The starting design is a 66-residue minibinder whose strands and tail lie against an MBL fold metallo-hydrolase from Alphaproteobacteria.

Target sequence: MDDRKQALLTERRARRFSRRWLLRGLGLVGLGSGAFALTPARSNSYYDGPVSDHFDGVRFFNPGGNNPEGFGRFLKWQLTSRAEAWPATFAPQADMMPKLSAEIQGNVQVTAIGHASFLCQTGGCNILIDPVYAERASPVRFAGPKRVNAPGIAFEALPQIHAVIVTHNHYDHMDVGTLKRLWQRDNPRFITPLGNDTILRDEVGAIEVVALDWDQGMTVAYAANSGAAIEIIAVPTQHWSARGTRDRMHALWASFIVKNGSTTVYAVGDSGFGDGRTFQHVRTRHPKIQLALLPIGAYEPRWFMSTQHMNPAEAVAAFQLCGAERALGHHWGTFQLTNEAIDAPPKALALALQASGIAVDRFVPSWPGVKVQAGIMRIKDW

Starting binder: SFSDTIEETEDGYDATVRITYPPDPDDPDGSSRTRDLRVIVNPFLFMRVTRDDGRVYERFLNELVI

The predicted pose of the binder on its target:
């Protein structure tokens, strides 16, 4: 009863204060421009496209209703629970970490940079996914989760970057400082879900950016050796977005498929499990996934986090549903975002694989500097 | 238990929060404890919490990274 009444009161006050901001917008029309149009009430900050099964004209949402908890429930988490302590630095020893089962050779190489950042190299095309080189995953430099390990590839050691995927606008995935450095260095093409192109143009610069809806894709290059299209495709996932207090759900989130010919890499980014529908959807449209990059961290407490982040058991279920041959587990061990201990994700992953009868070398935790290959082992480059 | 009243301000949030803790299981005469908190959140999601006993805590809110 108290929680229901509290939620209702919180909603009423949020609506009241949103109207105050609208009325302030009306006041600006009379001062400046003569012909300046009034900002509509409850308009989207970034995107003015059509309504869909995941956009209501103002906000994006997850079909099937598994949307994130509100700010009041976030405060409850922050004020009533205790996170496990993390060490100031954490350097996993590679010889003590499980390794993926070997492929003989693949035409796609994936290198973990850390957290959710990856370098994907295929056919002479170098693609970054969610690159974050900032010391802190934060809107500010002086506070927020501090990285506890160095990036797996130093920024200066990156090859020329031809494309950058940004899966959503959270600060641990969209690091505009890093993106500005990449723009200035290499002028890559940026690929991101709907609405994020507005953010990136405003904060990075005069970039080449493509905004994709779910199940839309593009060819970014042709493989140097085979001439096969190298494709980047946005696909549905269960998450959310915000850059501040007023733009909640104003830009789309997505997982991404990277294809080189028949080789398919599935980069999930961030996702809750929901009922598993997004992983089944992806399998239907993109069968024969050779490598999935699945989140395994940032999942406690379950009563709050489950709508937007999988735990390792759910990540194993997602692995089975999407049909990937092998997976790397990411989103752990670099930034402390949630309550679990730094080493809980790899331990829980191994247990979940064993409980599911899955060989533990098919789905291993990612850590900075891990390199894996994906491809059709029986055919390619014997 | 947990209850809140949250007011969106020009610069963020102003919340009044009440937390009731269960009785200490090691104290047979223990009763529930209640804390009243004033929570101010600025546009950078920096939180200042003032407890009813006068203690003050500050921390970064990590909502925009989860």
């Amino acid at each position: 009863m108290d929680d229901r009444k509290q939620a209702l009161l919180t909603e009423r006050r949020a609506r009241r204060f949103s109207r105050r901001w609208l009325l302030r917008g009306l006041g600006l029309v009379g001062l400046g421009s003569g012909a300046f149009a009034l900002t509509p009430a409850r308009s989207n900050s970034y995107y003015d496209g059509p309504v869909s099964d995941h956009f209501d004209g103002v906000r994006f949402f997850n079909p099937g209703g598994n949307n994130p908890e509100g700010f009041g429930r976030f405060l409850k988490w922050q004020l009533t629970s205790r996170a496990e302590a993390w060490p100031a630095t954490f350097a996993p020893q590679a010889d003590m970490m499980p390794k993926l089962s070997a492929e003989i050779q693949g035409n796609v190489q994936v290198t973990a940079i850390g957290h959710a950042s990856f370098l994907c190299q295929t056919g002479g095309c170098n693609i970054l996914i969610d690159p974050v080189y900032a010391e802190r995953a934060s809107p500010v430099r002086f506070a927020g989760p501090k990285r506890v390990n160095a990036p797996g590839i130093a920024f200066e050691a990156l090859p020329q970057i031809h494309a950058v995927i940004v899966t959503h606008n959270h600060y641990d995935h969209m690091d505009v400082g890093t993106l500005k450095r990449l723009w200035q260095r290499d002028n890559p093409r940026f690929i991101t879900p709907l609405g994020n192109d507005t953010i990136l143009r405003d904060e990075v610069g005069a970039i080449e950016v493509v905004a994709l809806d779910w199940d839309q894709g593009m060819t970014v290059a042709y493989a140097a050796n085979s001439g096969a299209a190298i494709e980047i495709i946005a696909v549905p996932t269960q998450h959310w977005s915000a850059r501040g207090t007023r733009d909640r759900m104003h830009a789309l989130w997505a997982s991404f498929i990277v294809k080189n010919g028949s080789t398919t890499v599935y980069a999930v980014g961030d996702s809750g499990f929901g009922d598993g529908r997004t992983f089944q959807h992806v399998r239907t449209r993109h069968p024969k996934i050779q490598l999935a990059l699945l989140p395994i961290g940032a999942y406690e407490p379950r009563w709050f986090m489950s709508t937007q982040h999988m735990n390792p058991a759910e990540a194993v279920a997602a692995f089975q549903l999407c049909g990937a041959e092998r997976a790397l587990g990411h989103h752990w061990g670099t930034f402390q975002l949630t309550n679990e201990a730094i080493d809980a994700p790899p331990k829980a992953l191994a247990l979940a694989l064993q409980a599911s009868g899955i060989a533990v070398d098919r789905f291993v935790p990612s850590w900075p500097g891990v390199k894996v290959q994906a491809g059709i082992m029986r055919i390619k480059d014997w | 238990s947990f209850s809140d009243t949250i007011e969106e301000t020009e610069d963020g949030y102003d919340a009044t929060v009440r937390i009731t803790y269960p009785p200490d299981p090691d104290d047979p005469d223990g009763s529930s404890r209640t804390r009243d908190l004033r929570v101010i959140v600025n546009p950078f999601l920096f939180m200042r919490v003032t407890r009813d006993d006068g203690r003050v805590y500050e921390r970064f809110l990590n909502e925009l990274v989860i």

The binder's strands cover the target helix running from Phe71 to Thr80, while its Phe60 rests on the target loop around Pro139 and Ala143. Its tail, residues 61 to 66, reaches in among the target's Tyr171, Trp240 and Leu337. All structures and outcomes here come from computer prediction, with no laboratory measurement. Each step makes substitutions in the template, the best binder so far, and is compared with it.

## Positions 45 and 66

What happens with Leu45→Ala and Ile66→Lys? Leu45 touches the target's Thr245, while Ile66 nestles among its Phe74, Trp77, Met305 and Leu337 and makes backbone hydrogen bonds to Trp240 and His309.

The variant ranks lower and is dropped. The model cannot place it reliably, so its contacts are unknown. A charge in that greasy pocket is plausibly costly, but shortening residue 45 may also contribute.

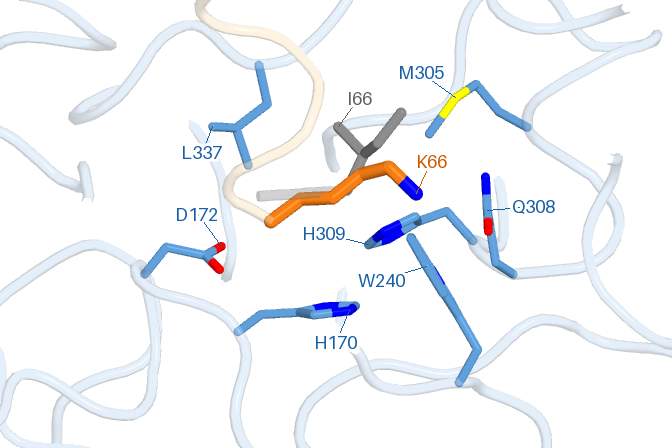
Ile66→Lys near the target's Trp240, Met305 and Leu337, with the old side chain gray, the new one orange and target residues blue. Throughout, dashed lines are the polar contacts of just the one model drawn; the discussion ignores those that don't recur across predictions.

## Positions 64 and 65

How does the tail take Leu64→Thr and Val65→Ala? Leu64 lies against the target's Tyr171 and Ala242 to Gly244, and Val65 against its Ala137, Tyr171, Asp172 and Leu337.

This pair scores above the start and becomes the template. Thr64 keeps a backbone hydrogen bond with the target's Tyr171 but leaves Gly244, and Ala65 only grazes its surroundings. The binder shifts, so smaller side chains may let the tail settle more comfortably, though neither substitution can be credited alone.

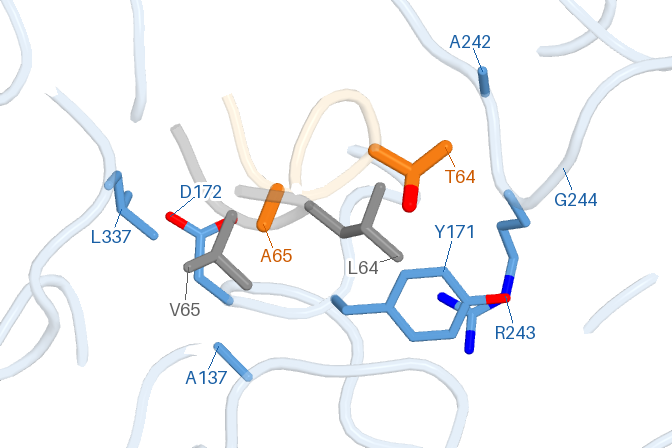
Leu64→Thr and Val65→Ala beside the target's Tyr171, Asp172 and Arg243.

## Positions 38 and 60

What comes of Arg38→Phe with Phe60→Thr? Arg38 has no lasting hold on the target, whereas Phe60 spreads over the target's Ser138, Pro139 and Ala143 to Pro145.

By the model, this binder is less likely to bind, and it is set aside. Phe38 makes no steady contact either, and Thr60 reaches only the target's Ala143. The pose moves and the binder's Phe46 leaves the same loop, suggesting that threonine is too small to hold it, although position 38 could matter too.

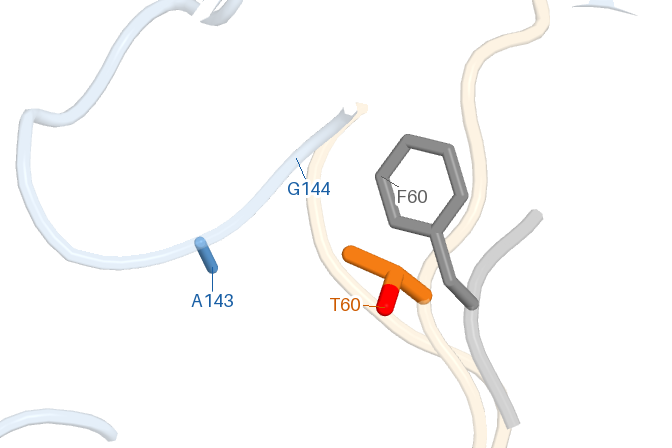
Phe60→Thr by the target's Ala143 and Gly144, with the old binder laid onto the new pose.

## Position 2

What does Phe2→Tyr do on the first strand, where the phenylalanine leans on the target's Lys76?

It is predicted to be helpful and joins the template. Tyr2 keeps that contact, adds one with the target's Thr80 and hydrogen-bonds to the backbone of Lys76. The added hydroxyl probably secures the ring to the helix without sacrificing packing.

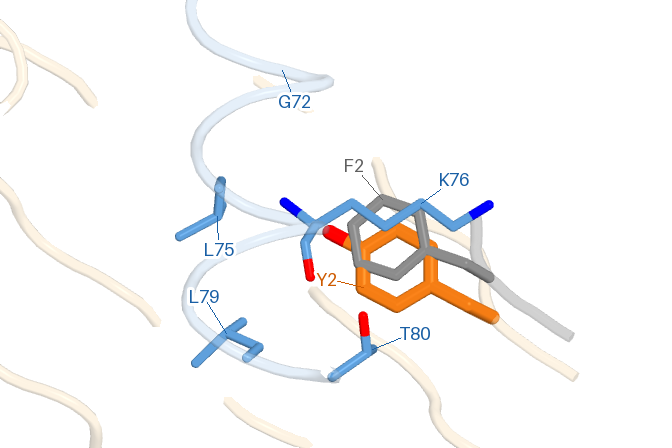
Phe2→Tyr alongside the target's Lys76, Leu79 and Thr80.

## Position 13

Tyr13, on the second strand, touches both Phe71 and Thr245 of the target. How does Tyr13→Val fare?

It scores below the template, so tyrosine stays. Val13 still meets the target's Phe71 but loses Thr245, and the binder shifts. The long aromatic side chain seems to bridge helix and loop in a way valine cannot.

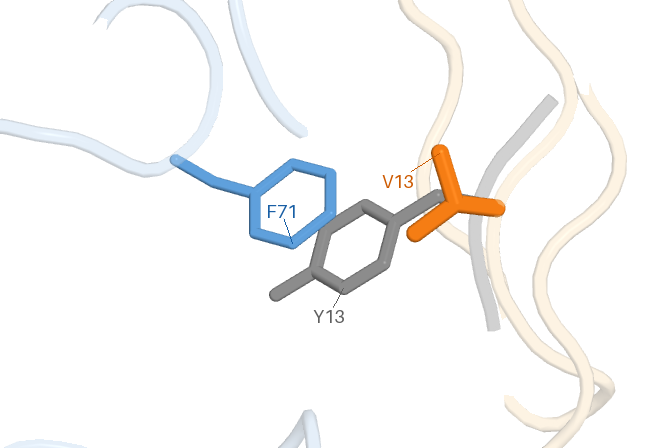
Tyr13→Val next to the target's Phe71, with the old binder laid onto the new pose.

## Positions 42 and 44

What follows from Asn42→Asp and Phe44→Leu? Asn42 just brushes the target's Thr245, and Phe44, in the adjoining loop, has no consistent partner in this template.

The design ranks higher, and both substitutions are carried forward. Asp42 forms a salt bridge with the target's Arg4 and touches Leu8, while Leu44 sits against its Ala7 and Leu8. The binder's Phe46 and Glu58 also engage Arg4. Together the pair appears to recruit the target's N-terminal helix through complementary charge and nonpolar contact.

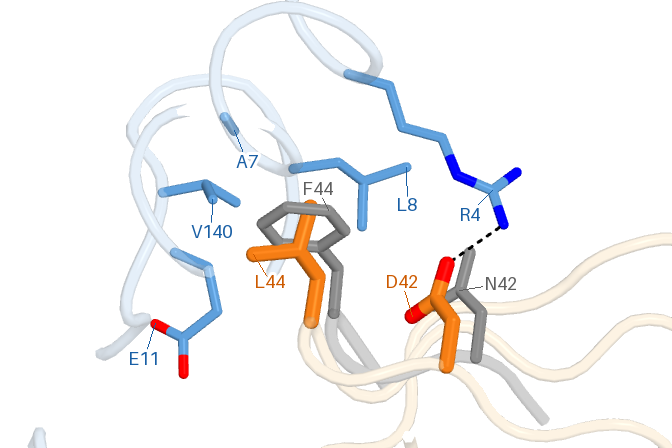
Asn42→Asp and Phe44→Leu with the target's Arg4, Ala7 and Leu8.

## Positions 4 and 63

What is the effect of Asp4→Asn and Glu63→Arg? The binder's Asp4 skims the target's Gly72, and Glu63 lies against the target's Phe74 and Trp240 while forming a salt bridge with Arg248.

The combination ranks far lower and is discarded. Asn4 gains a hydrogen bond to the backbone of the target's Gly72, but Arg63 puts a positive charge close to its Arg248. Turning attraction into repulsion is the likeliest cause, though it is not tested alone.

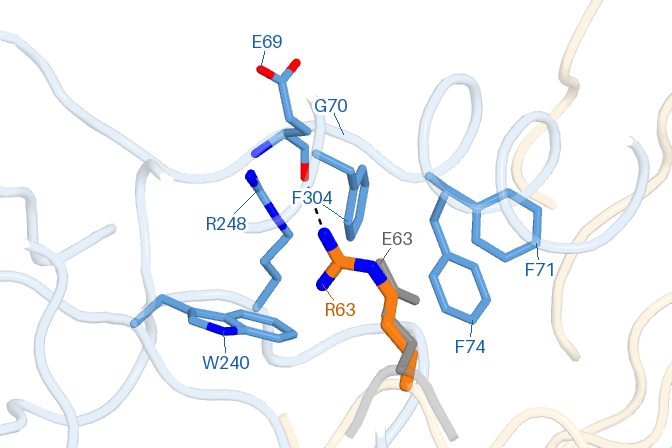
Glu63→Arg among the target's Phe74, Trp240 and Arg248.

## Positions 13 and 60

How do Tyr13→Leu and Phe60→Leu compare with the rings they replace? Tyr13 spans the target's Phe71 and Thr245, hydrogen-bonding to the latter's backbone, and Phe60 covers its Pro139, Ala143 and Gly144.

The model scores this variant far below the template, which stands. Leu13 loses all contact with the target's Thr245, and Leu60 no longer reaches its Gly144. Nonpolar character alone seems insufficient, although the blame cannot be divided between the sites.

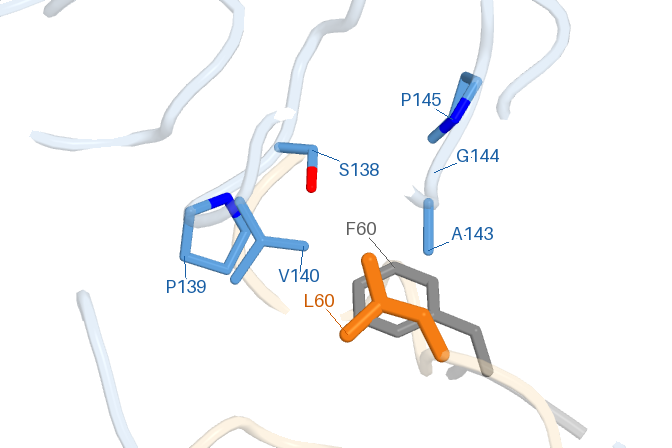
Phe60→Leu over the target's Pro139, Ala143 and Gly144.

## Positions 44 and 62

What about Leu44→Tyr with Asn62→Gln? Leu44 rests on the target's Ala7 and Leu8, while Asn62 touches its Pro145 and hydrogen-bonds to the backbone of Leu337.

Together they are predicted to be harmful, and neither is kept. Gln62 preserves the asparagine's contacts and adds the target's Phe74 and Leu337 as packing partners. Tyr44, however, leaves Ala7 and Leu8 and only grazes the target's Ala14. A ring here may fit that helix less well than leucine.

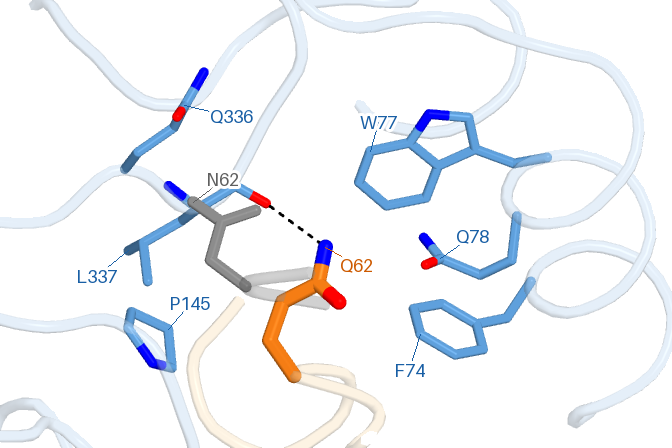
Asn62→Gln near the target's Phe74, Pro145 and Leu337.

## Positions 2 and 62

Where do Tyr2→Trp and Asn62→Met lead? Each old residue hydrogen-bonds to the target's backbone, Tyr2 at Lys76 and Asn62 at Leu337.

The result ranks below the template and goes no further. Trp2 spreads across the target's Leu75, Lys76, Leu79 and Thr80, and Met62 touches its Pro145 and Leu337, but both hydrogen bonds vanish. The broader nonpolar contact apparently fails to compensate.

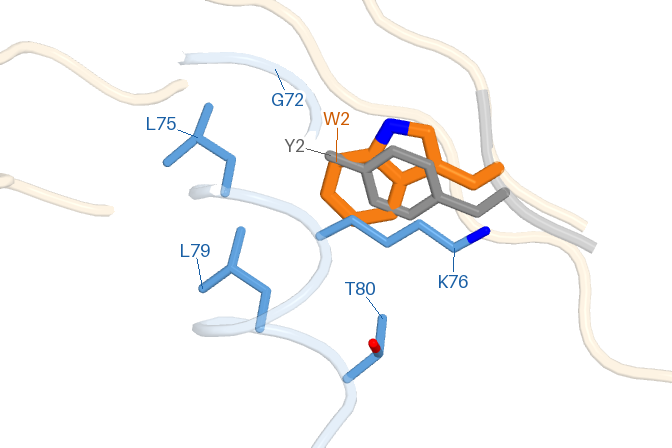
Tyr2→Trp against the target's Leu75, Lys76, Leu79 and Thr80.

## Position 59

On the last strand, Arg59 lies along the target's Gln78 and hydrogen-bonds to its backbone. What does Arg59→Thr change?

The model finds the binder less likely to bind, so arginine remains. Thr59 has no persistent contact with the target, probably because it is too short to reach the helix.

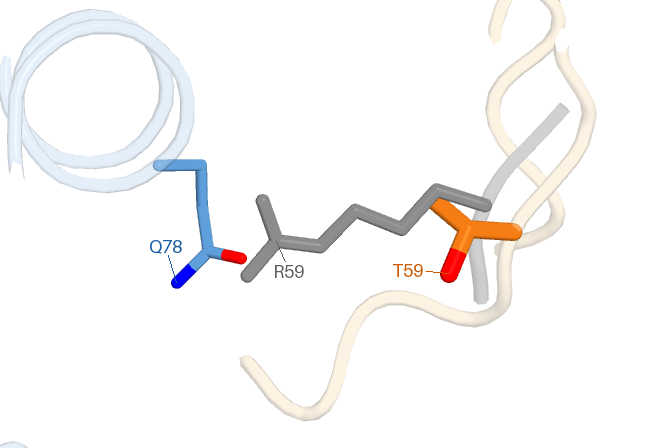
Arg59→Thr near the target's Gln78.

## Position 9

How does Thr9→Glu play out in a binder loop, where Thr9 makes a backbone hydrogen bond to the target's Arg246?

It ranks much lower and is not adopted. Despite its complementary charge, Glu9 holds on to nothing in the target, and the binder's Asp42 and Leu44 lose contacts with the N-terminal helix. Threonine may help shape the loop, but the contacts do not fully explain so large a drop.

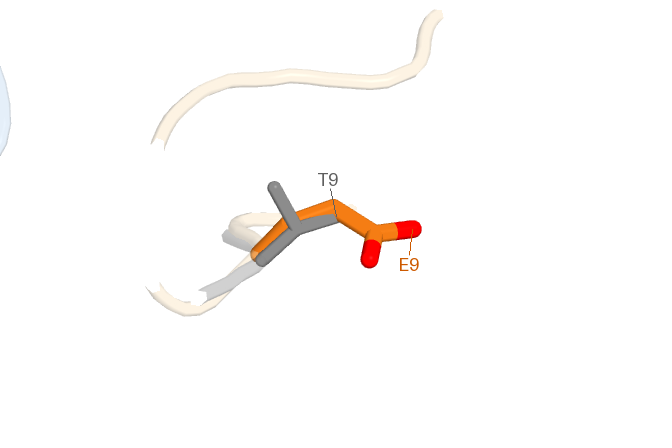
Thr9→Glu, with no target residue close enough to be drawn.

## Histidine at position 60

What happens when Phe60→His puts a polar ring over the target's Pro139, Ala143 and Gly144, where the phenylalanine sits?

The substitution is predicted to be harmless but brings no gain, and the template is unchanged. His60 covers the same residues, suggesting that flat shape matters more here than greasiness. The binder's Asp42 loses its salt bridge to the target's Arg4, so that link does not appear essential.

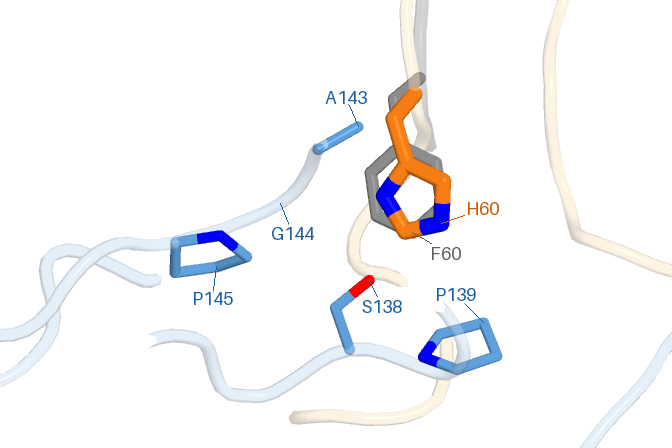
Phe60→His over the target's Pro139, Ala143 and Gly144.

## Tyrosine at position 60

And what of Phe60→Tyr, which adds a hydroxyl to the ring lying on that same target loop?

It scores about level with the template, and phenylalanine is retained. Tyr60 keeps the old contacts and also touches the target's Ser138, without a new hydrogen bond. Again the ring itself seems to do the work.

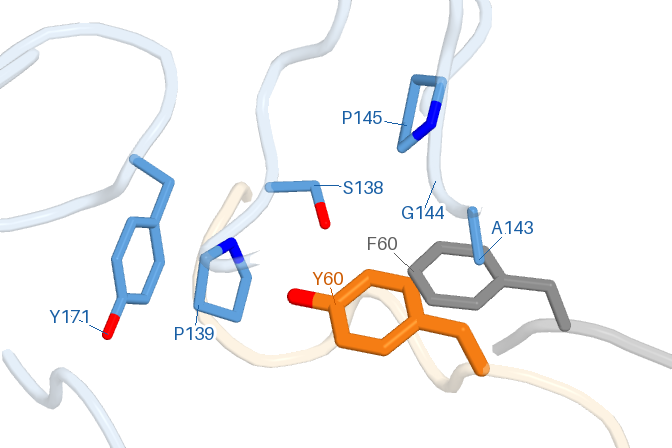
Phe60→Tyr beside the target's Ser138, Pro139 and Ala143.

## Positions 6 and 66

What do Ile6→Phe and Ile66→Val bring? Ile6 meets the target's Phe71 and Gly72, and Ile66 occupies the pocket lined by its Phe74, Trp77, Met305 and Leu337.

This design ranks well below the template and is left behind. Phe6 touches the same residues as before, while Val66 loses the target's Phe74 and the backbone hydrogen bond to His309. An underfilled pocket is a plausible reason, though extra bulk at position 6 may share the blame.

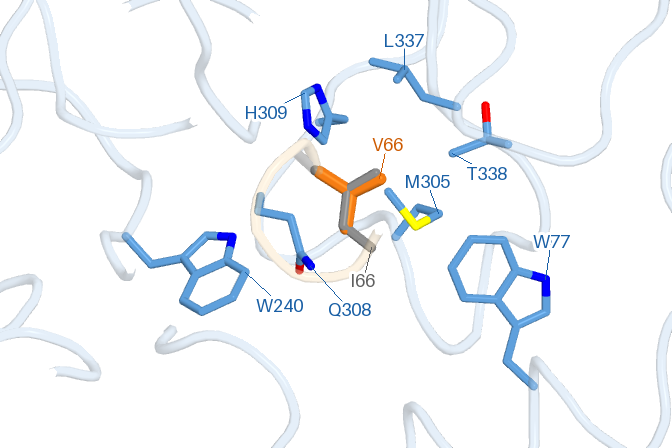
Ile66→Val among the target's Trp77, Met305, His309 and Leu337.

## Positions 61 and 66

How does Ile66→Val in that pocket combine with Leu61→Thr? Leu61 nestles against the target's Phe71, Phe74 and Gln78.

By the model, the pair is much less likely to bind, and the template holds. Thr61 hydrogen-bonds to the target's Gln78 but gives up both phenylalanines, and the pose shifts. Val66 keeps its backbone hydrogen bonds this time, yet again misses the target's Phe74. Lost packing around that ring probably outweighs the new polar contact.

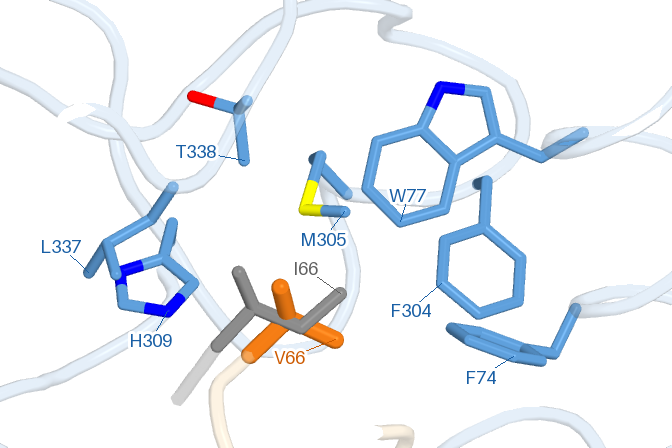
Ile66→Val with the target's Phe74, Trp77, Met305 and Leu337.

## The design and its target

The best design carries Phe2→Tyr, Asn42→Asp, Phe44→Leu, Leu64→Thr and Val65→Ala. It ranks far above the start, and its interface is predicted with confidence.

Final binder: SYSDTIEETEDGYDATVRITYPPDPDDPDGSSRTRDLRVIVDPLLFMRVTRDDGRVYERFLNETAI

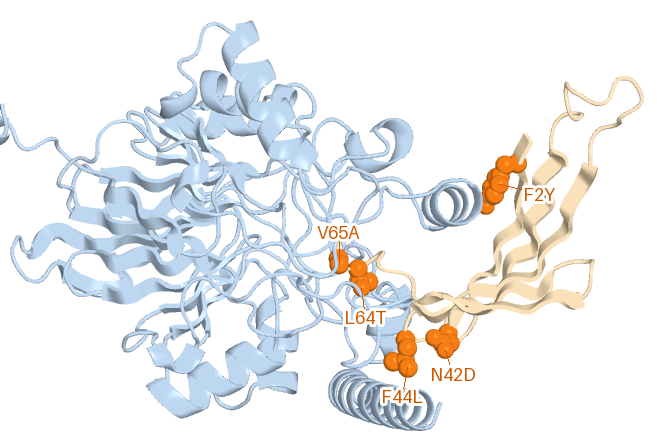
The whole final complex, with the target pale blue, the binder pale orange and side chains that differ from the start as orange spheres.

The predictions favor a tail with substantial nonpolar side chains, Leu61 and Ile66, around the target's Phe74, and an acidic Glu63 facing its Arg248. Smaller residues are preferred at 64 and 65, at least as a pair.

Elsewhere on the binder, they favor side chains that reach hydrogen-bond partners in the target's backbone: Tyr2 to Lys76, Tyr13 to Thr245 and Arg59 to Gln78. Position 60 suits a flat ring, whether phenylalanine, tyrosine or histidine. Asp42 and Leu44 together complement the target's N-terminal helix, and Thr9 is worth keeping.

The clearest things to avoid, by the model, are glutamate at 9 and shortening 13 or 59. Evidence from paired substitutions also argues against a positive charge at 63 or 66, smaller side chains at 61 or 66, non-aromatic residues at 60, and trading the hydrogen bonds at 2 and 62 for nonpolar bulk.